Target, a sigma-70 family RNA polymerase sigma factor from the Terrabacteria group: MNDAEYAQVVVMFEELASLPGGDARCERLRTQLIESCLPLTRHIALRYRGRGQAHEDLVQAASVGLVSAVNRFDLAKGKDFLAFAIPTMMGEVRKHFRDRGWD

Starting binder, a nanobody (VHH): QVKLEESGGGLVQAGGSLRLSCAASGRTFSNYGMGWFRQTPGKERELVAAINPTGTATHYADSVKGRFTISRDNAKSTVYLQMNSLKPEDTAVYYCAAFWLGSSESYWGPGTQVTVSS

Folding the sequences together gives this model.
């Protein structure tokens, strides 16, 4: 993600934080944020390739984490979004392996 | 396509103020998010401030919060950076950038030098 793309993401979170709960623009902004960050899910999935799980299943697991990160991220806590989102997505992928590796 | 041109840079004493302007040519200015970045020799370019297309949301680097204000006038296709309480560490080339939501493409101006003397 380049500097201009990330500036866009950060401004979208600022806008989201400024809207009242239940505003229709909130759903639109969350969708746009998720779509802008979809390439991260493929990068996360590639880090776990060759471990017995289909690539698209790993992308889906990472995508669950991305949606969770967008919905839970709190800009006021001063954390960088990627620093929050990447561990969240990796956690979902690791959960996917646990669920499939259970005897 | 968007062409961007910065103006308003120059030499100013510490504690002083400058207002940067970035004029855009193109019919779609109001559809773009806008940002100011700065770069000093030997360092990576850093985001200074950003503003959404409607001007209703802004973001600032911690180092400039409370001192700098980004604004836009969509009728004039112009974005501004009001810089107050300037410090020598604010010395840099300042770049205006336009970005579109969901695109990897961005447009950049040639930059304007800001020099803050002690």

The site comprised the target's loop residue N2 and helical residues from D3 to E15 and Q32 to P39, where acidic side chains surround a small nonpolar patch. Numbering is sequential along each chain and follows no antibody scheme. All structures and binding changes were computed by a model, not measured.

In the starting binder, framework residues F37 and L47 rested on target D3 and A7. CDR2 met target V10, V11, E14 and E15, while CDR3 covered target A4, A7, Q8, M12 and Q32.

## Variant 1: N52->I

Binder N52, in CDR2, packed against target V11 and hydrogen-bonded to E15. With N52->I present, the binder's hold was predicted to loosen sharply. No reliable pose emerged, and the mutation was dropped. Isoleucine is branched and nonpolar, so either its shape or the missing polar group may have been responsible.

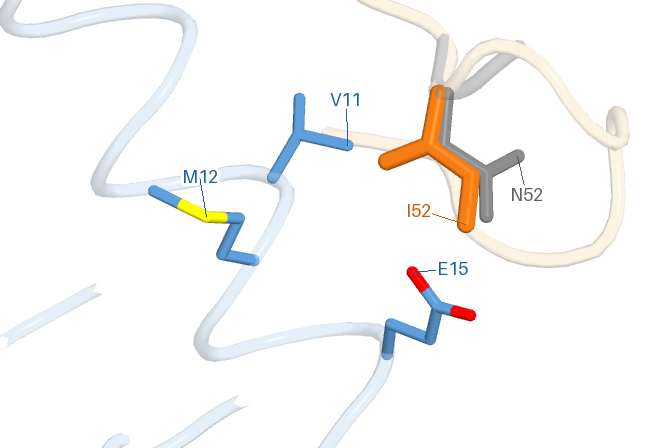
N52->I is laid onto the earlier pose, with the old side chain gray, the new one orange, and target V11, M12 and E15 blue. These views use one predicted model apiece and draw its polar contacts as dashes; a bond that most other predictions lack is treated as absent in the text.

## Variant 2: A50->S

Binder A50, in CDR2, only grazed target A7 and V11. Relative to the starting design, A50->S seemed in the model to strongly disfavor complex formation. The binder could not be placed with confidence, and alanine stayed. A hydroxyl may be costly to bury beside nonpolar side chains that offer it no hydrogen bond.

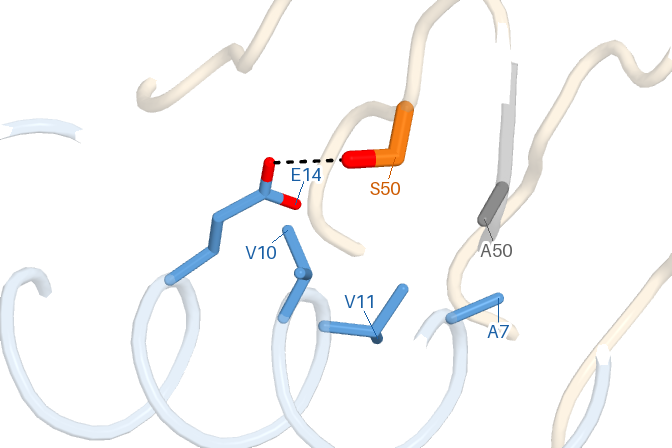
A50->S is shown with target A7, V10, V11 and E14.

## Variant 3: T58->Q/L101->P/G102->R/S104->R

Binder T58, in CDR2, brushed target E14. In CDR3, L101 packed against target Q8, M12 and Q32, the G102 backbone hydrogen-bonded to target Q8, and S104 skimmed target N2 and E5. Per the model, these mutations probably enhanced recognition greatly, and the variant became the best design so far.

R104 formed a salt bridge with target E5, Q58 remained peripheral, and P101 and R102 had no stable contacts. The backbones of binder M34 and I51 now bonded to target Q8. Binder F99 exchanged target A7 for E5, and A57 left target E14. Added positive charge plausibly suited the acidic surface, and proline may have reshaped the loop, but no mutation could be credited alone.

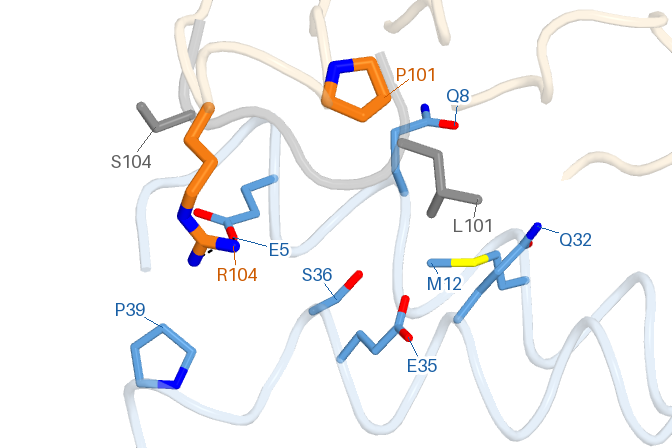
S104->R and L101->P are shown with target E5, Q8, M12, Q32, E35, S36 and P39.

## Variant 4: I51->Y/P53->I/Q58->N/F99->L

In CDR2, the I51 backbone bonded to target Q8, while P53 and Q58 lightly touched target Q8 and E14, respectively. In CDR3, F99 lay against target A4, E5 and Q8. The predicted result of taking on these mutations was a large loss of binding. They were discarded, and without a dependable pose the contacts could not explain the loss.

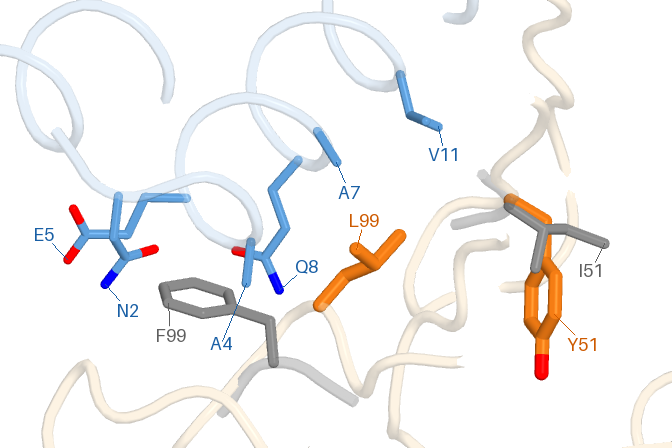
F99->L and I51->Y are shown with target N2, A4, E5, A7, Q8 and V11.

## Variant 5: M34->H/T56->H/Q58->H/R104->F

Binder M34, in CDR1, bonded through its backbone to target Q8. In CDR2, T56 and Q58 grazed target E15 and E14, while CDR3's R104 paired with target E5. What this variant did to predicted binding was reduce it greatly, and it was set aside.

H34 and H56 made no lasting contact, and H58 stayed marginal. F104 packed against target E5 and S36 but could form no salt bridge. Binder I51 lost its bond to target Q8, and F99 shifted from target E5 to A7. The lost polar interactions were a plausible cause.

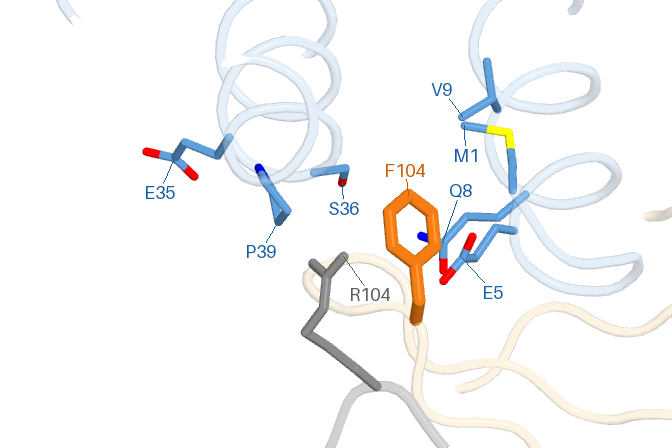
R104->F is shown with target residues including E5, Q8, E35, S36 and P39.

## Variant 6: I51->V

Binder I51 reached target Q8 through its backbone. With I51->V in place, the binder's hold was expected to loosen, so isoleucine was kept.

V51 only brushed target V11. Neither it nor binder M34 bonded to target Q8, although binder A57 and R104 gained packing against target E14 and E5. The smaller side chain may have let the backbone settle differently, an indirect way of losing a hydrogen bond.

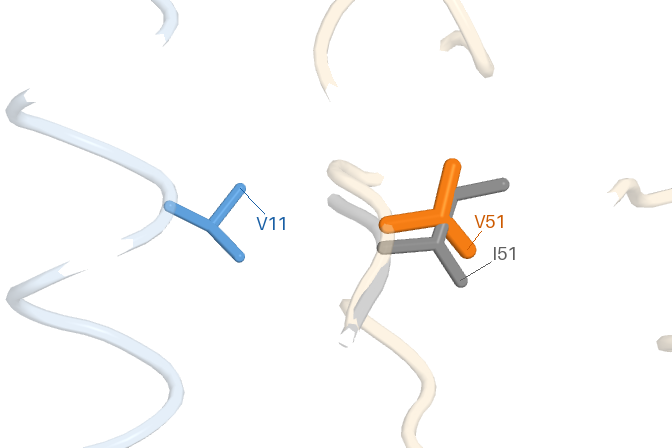
I51->V is shown with target V11.

## Variant 7: A50->V/I51->T/F99->L/R104->G

Binder A50 rested on target A7, I51 bonded to target Q8, F99 covered target A4, E5 and Q8, and R104 paired with target E5. Relative to the best design so far, these mutations seemed to leave modelled complex formation about the same. They were not carried forward.

V50 packed against both target A7 and V11, L99 retained target A4 and Q8, and A57 regained target E14. The salt bridge and the backbone bonds to Q8 disappeared. Better nonpolar packing at position 50 may have offset those losses, though valine was not tested alone there.

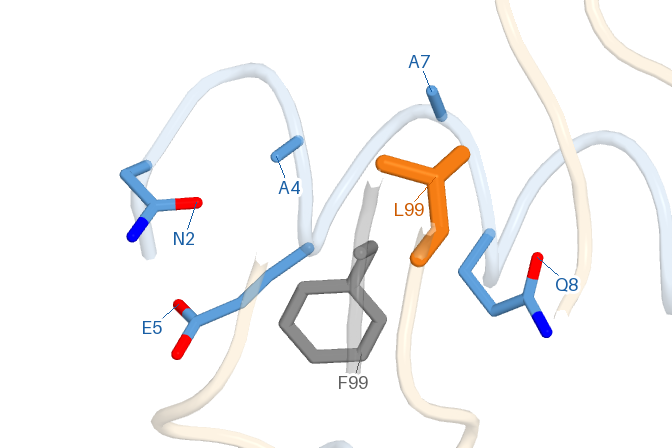
F99->L is shown with target N2, A4, E5, A7 and Q8.

## Variant 8: I51->T/F99->M/R104->I/S106->A

Binder I51, F99 and R104 together engaged target A4, E5 and Q8, and S106, in CDR3, skimmed target N2 and A4. Per the model, the combination probably impaired recognition, and it was dropped.

M99 packed against target A4 and Q8, while T51 and A106 made only glancing contacts. The I104 backbone bonded to target N2, and binder R102 formed a salt bridge with target E35. These gains apparently fell short of replacing the E5 salt bridge and the backbone bonds to Q8.

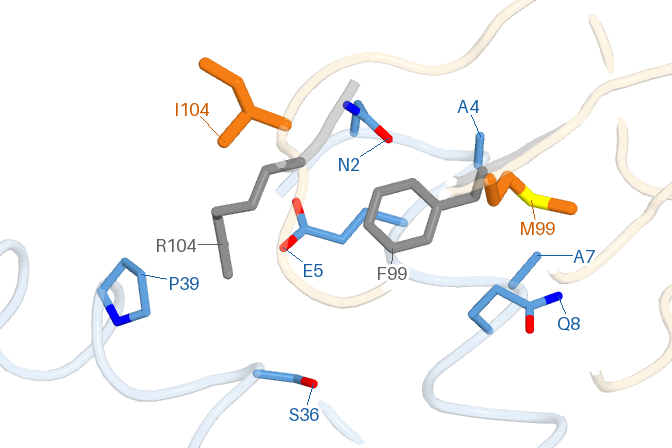
F99->M and R104->I are shown with target N2, A4, E5, A7, Q8, S36 and P39.

## Variant 9: R104->D

This mutation reversed the charge of binder R104, the salt-bridge partner of target E5. The computed result was a loss of binding, and arginine stayed.

D104 placed a negative charge near E5. Binder M34 and I51 lost their bonds to target Q8, and F99 moved from target E5 to A7. Repulsion probably contributed, along with the wider rearrangement.

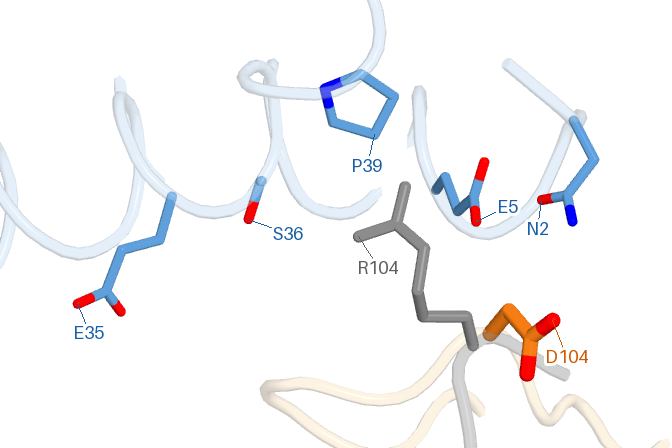
R104->D is shown with target N2, E5, E35, S36 and P39.

## Variant 10: R104->Y

Here a neutral aromatic residue replaced the binder arginine that paired with target E5. Its effect on predicted binding was to reduce it, and it was not kept.

Y104 lay against target P39, with the same lost Q8 bonds and F99 shift seen for aspartate. Since a neutral residue also fared worse, the positive charge itself probably helped in this design.

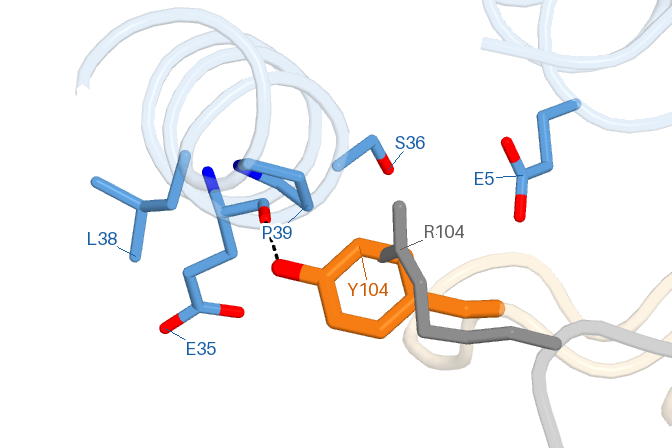
R104->Y is shown with target E5, E35, S36, L38 and P39.

## Variant 11: I51->Y

This mutation enlarged binder I51, whose backbone bonded to target Q8. With tyrosine present, the binder's grip was predicted to hold about steady, and isoleucine was retained.

Y51 preserved that bond. Binder M34 lost its own, while framework W108 gained packing against target A4. Position 51 thus appeared to tolerate extra bulk better than the trimming to valine.

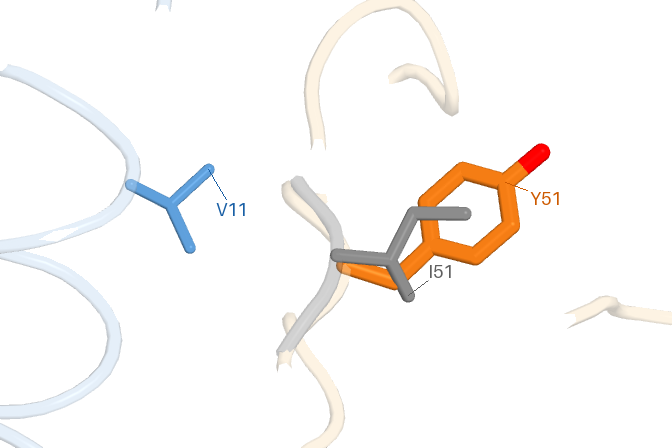
I51->Y is shown with target V11.

## Variant 12: F99->L

The ring of binder F99 lay against target A4, E5 and Q8. Relative to the best design so far, F99->L alone seemed to strongly disfavor complex formation in the model. It was discarded.

L99 packed against target A4, A7 and Q8, and binder R104 added packing against target E5, but M34 and I51 lost their bonds to target Q8. Leucine's branched shape may have disturbed the fit. This could account for variant 4, yet variant 7 had tolerated the same mutation, so its cost depended on the surrounding sequence.

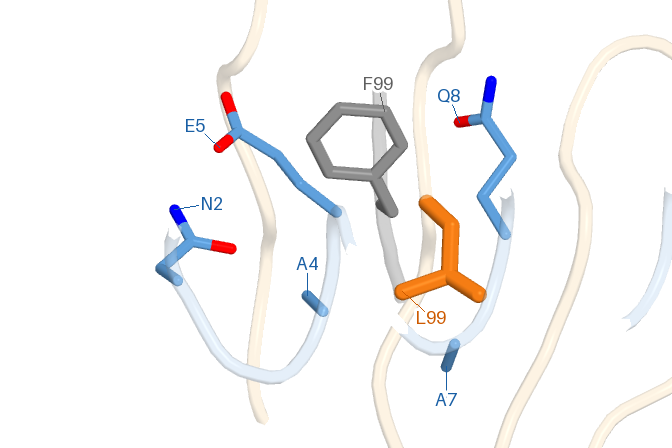
F99->L is shown with target N2, A4, E5, A7 and Q8.

## Variant 13: N52->D

Binder N52 touched target V11 and hydrogen-bonded to E15. Per the model, N52->D probably left recognition intact, and the best design so far was unchanged.

D52 sat near the like charge of target E15 with no evident penalty, which the contacts did not explain. Together with the isoleucine result in the starting design, this suggested that a compact polar side chain mattered more than that particular hydrogen bond.

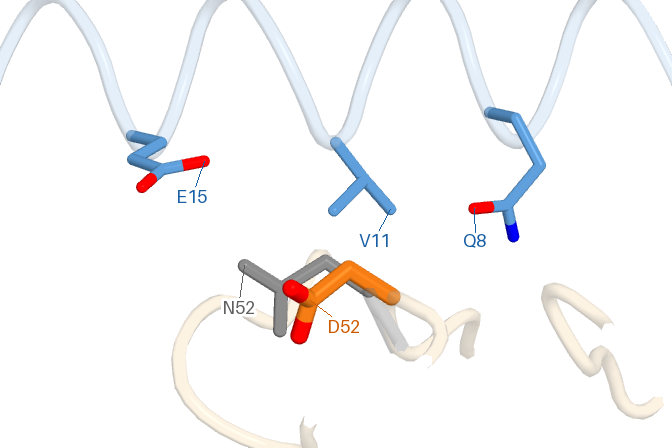
N52->D is shown with target Q8, V11 and E15.

## Variant 14: W100->N

Binder W100, in CDR3, had no persistent target contact at this stage. The predicted result of taking on W100->N was an improvement in binding, and this became the best design so far.

N100 also made no stable contact, so the contacts offered no explanation. Replacing a bulky aromatic residue may have changed the conformations available to the loop.

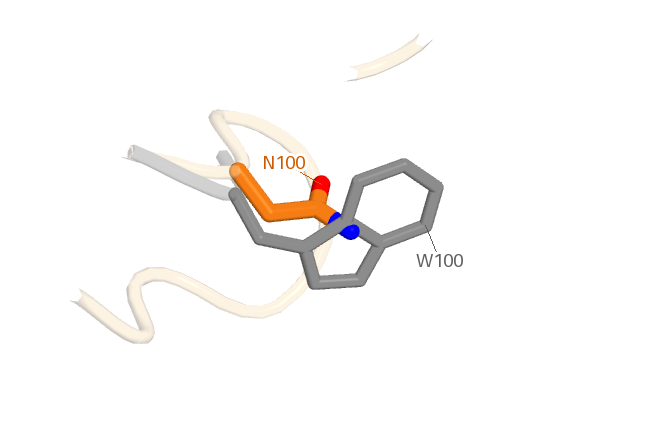
W100->N is shown with no target residue close enough to draw.

## Variant 15: Q58->T

Binder Q58 grazed target V11 and E14, and this mutation restored the starting residue. What it did to computed binding was essentially nothing, so glutamine stayed. T58 made the same faint contacts, suggesting that the gain in variant 3 had come mainly from CDR3.

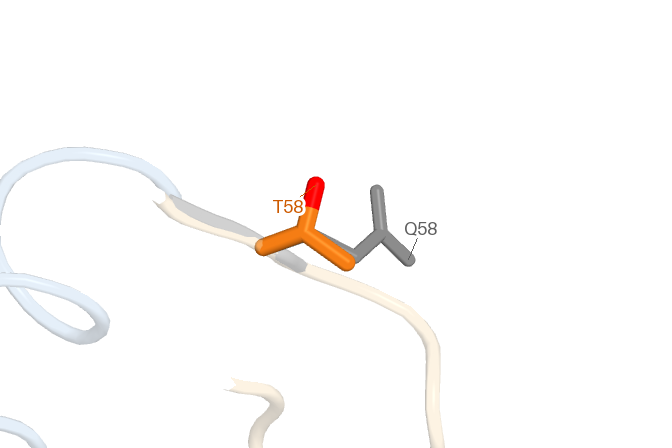
Q58->T is shown with no target residue near enough to appear.

## Variant 16: F99->A

This mutation removed the binder ring that covered target A4, E5 and Q8. With F99->A present, the binder's hold was predicted to tighten, and the variant became the best design so far.

A99 still touched target A4 and E5. Binder P101 now packed against target E5 and Q8, and F37 reached target A4. Binder A50 lost its packing against target A7, and R104 lost a hydrogen bond to the backbone of target E35. Size alone could not explain why alanine helped where leucine had hurt. Perhaps only alanine left enough room for neighbors to close in, although leucine had been tested before W100->N.

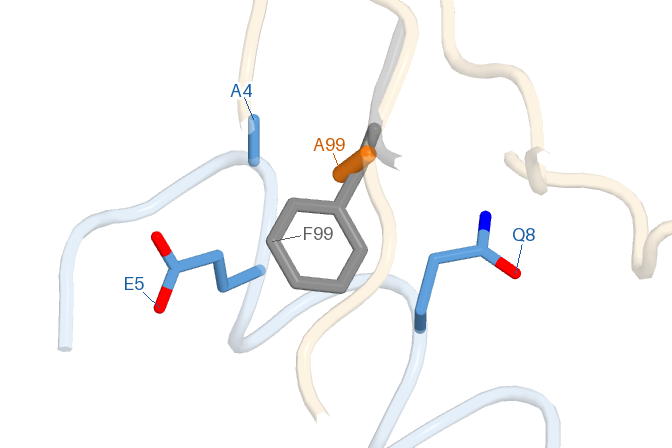
F99->A is shown with target A4, E5 and Q8.

## Variant 17: H59->M

Binder H59, in CDR2, packed against target V10 and E14 and hydrogen-bonded to E14. Relative to the best design so far, H59->M seemed to leave predicted complex formation unaffected, and it was not adopted.

M59 rested on target V10 and V11, and binder R104 regained its bond to the target E35 backbone. Nonpolar packing may have compensated for the lost E14 interaction.

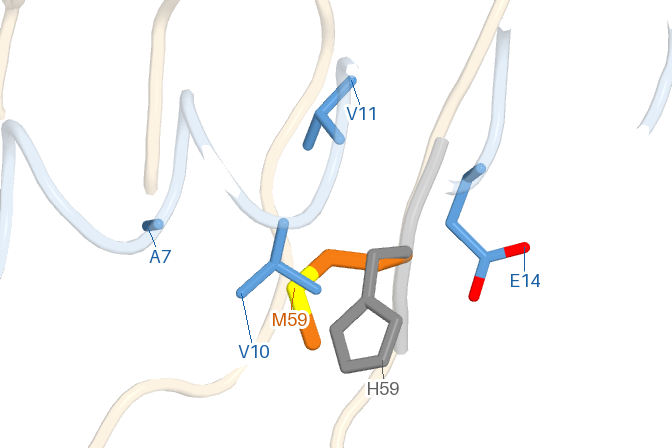
H59->M is shown with target A7, V10, V11 and E14.

## Variant 18: Q58->S

This mutation shortened binder Q58, which lay at the fringe of target V11 and E14. Per the model, it probably left recognition intact, and glutamine was retained.

S58 remained peripheral. Binder R104 gained packing against target S36 and bonds to the E35 and S36 backbones, showing that added contacts need not improve a prediction.

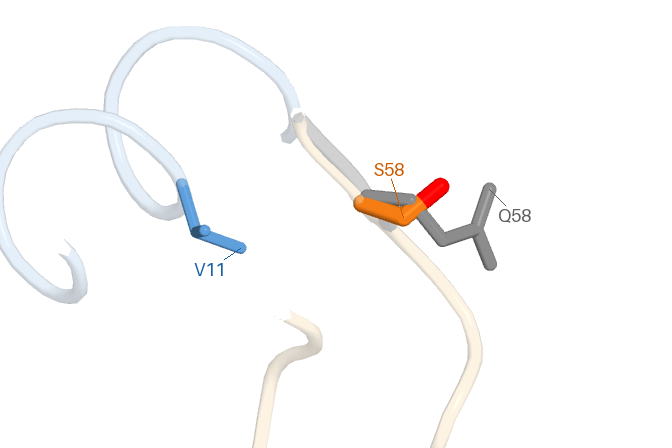
Q58->S is shown with target V11.

## The final design and what the target favored

The best design overall was variant 16: QVKLEESGGGLVQAGGSLRLSCAASGRTFSNYGMGWFRQTPGKERELVAAINPTGTAQHYADSVKGRFTISRDNAKSTVYLQMNSLKPEDTAVYYCAAANPRSRESYWGPGTQVTVSS

It carried T58->Q/F99->A/W100->N/L101->P/G102->R/S104->R and was predicted to bind far better than the start, with a confidently modelled interface.

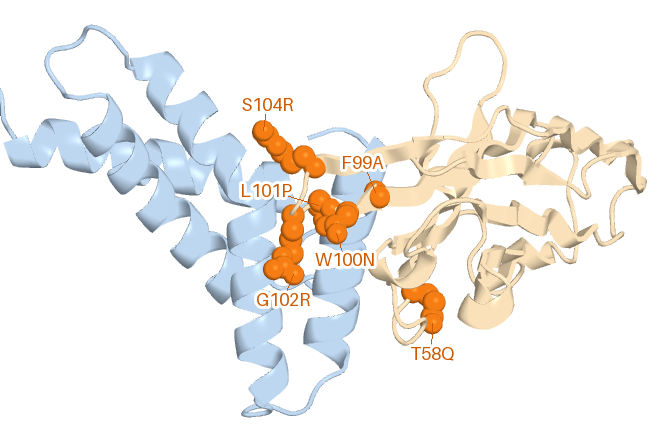
The final complex is shown with the target pale blue, the binder pale orange, and side chains that differ from the start as orange spheres.

The binder's framework covered target D3, A4 and A7 using F37, L47 and W108, with a salt bridge from R45 to target D3. The backbones of binder M34 and I51 bonded to target Q8. Losing these bonds together usually accompanied weaker predicted binding, with variant 7 the exception.

In CDR3, the predictions favored alanine at 99, asparagine over tryptophan at 100, and the combination of P101, R102 and R104. In the final complex, P101 packed against target E5, Q8 and S36, while R102 touched target Q32 and formed a salt bridge with E35. R104 now rested on target P39, so its earlier pairing with E5 was not a fixed feature.

In CDR2, the predictions favored a small nonpolar residue at 50, isoleucine or tyrosine at 51, and a compact polar residue at 52. Position 59 accepted histidine or methionine against target V10, and position 58 was indifferent among glutamine, threonine and serine. As single mutations, the predictions argued against serine at 50, valine at 51, isoleucine at 52, leucine at 99, and aspartate or tyrosine at 104.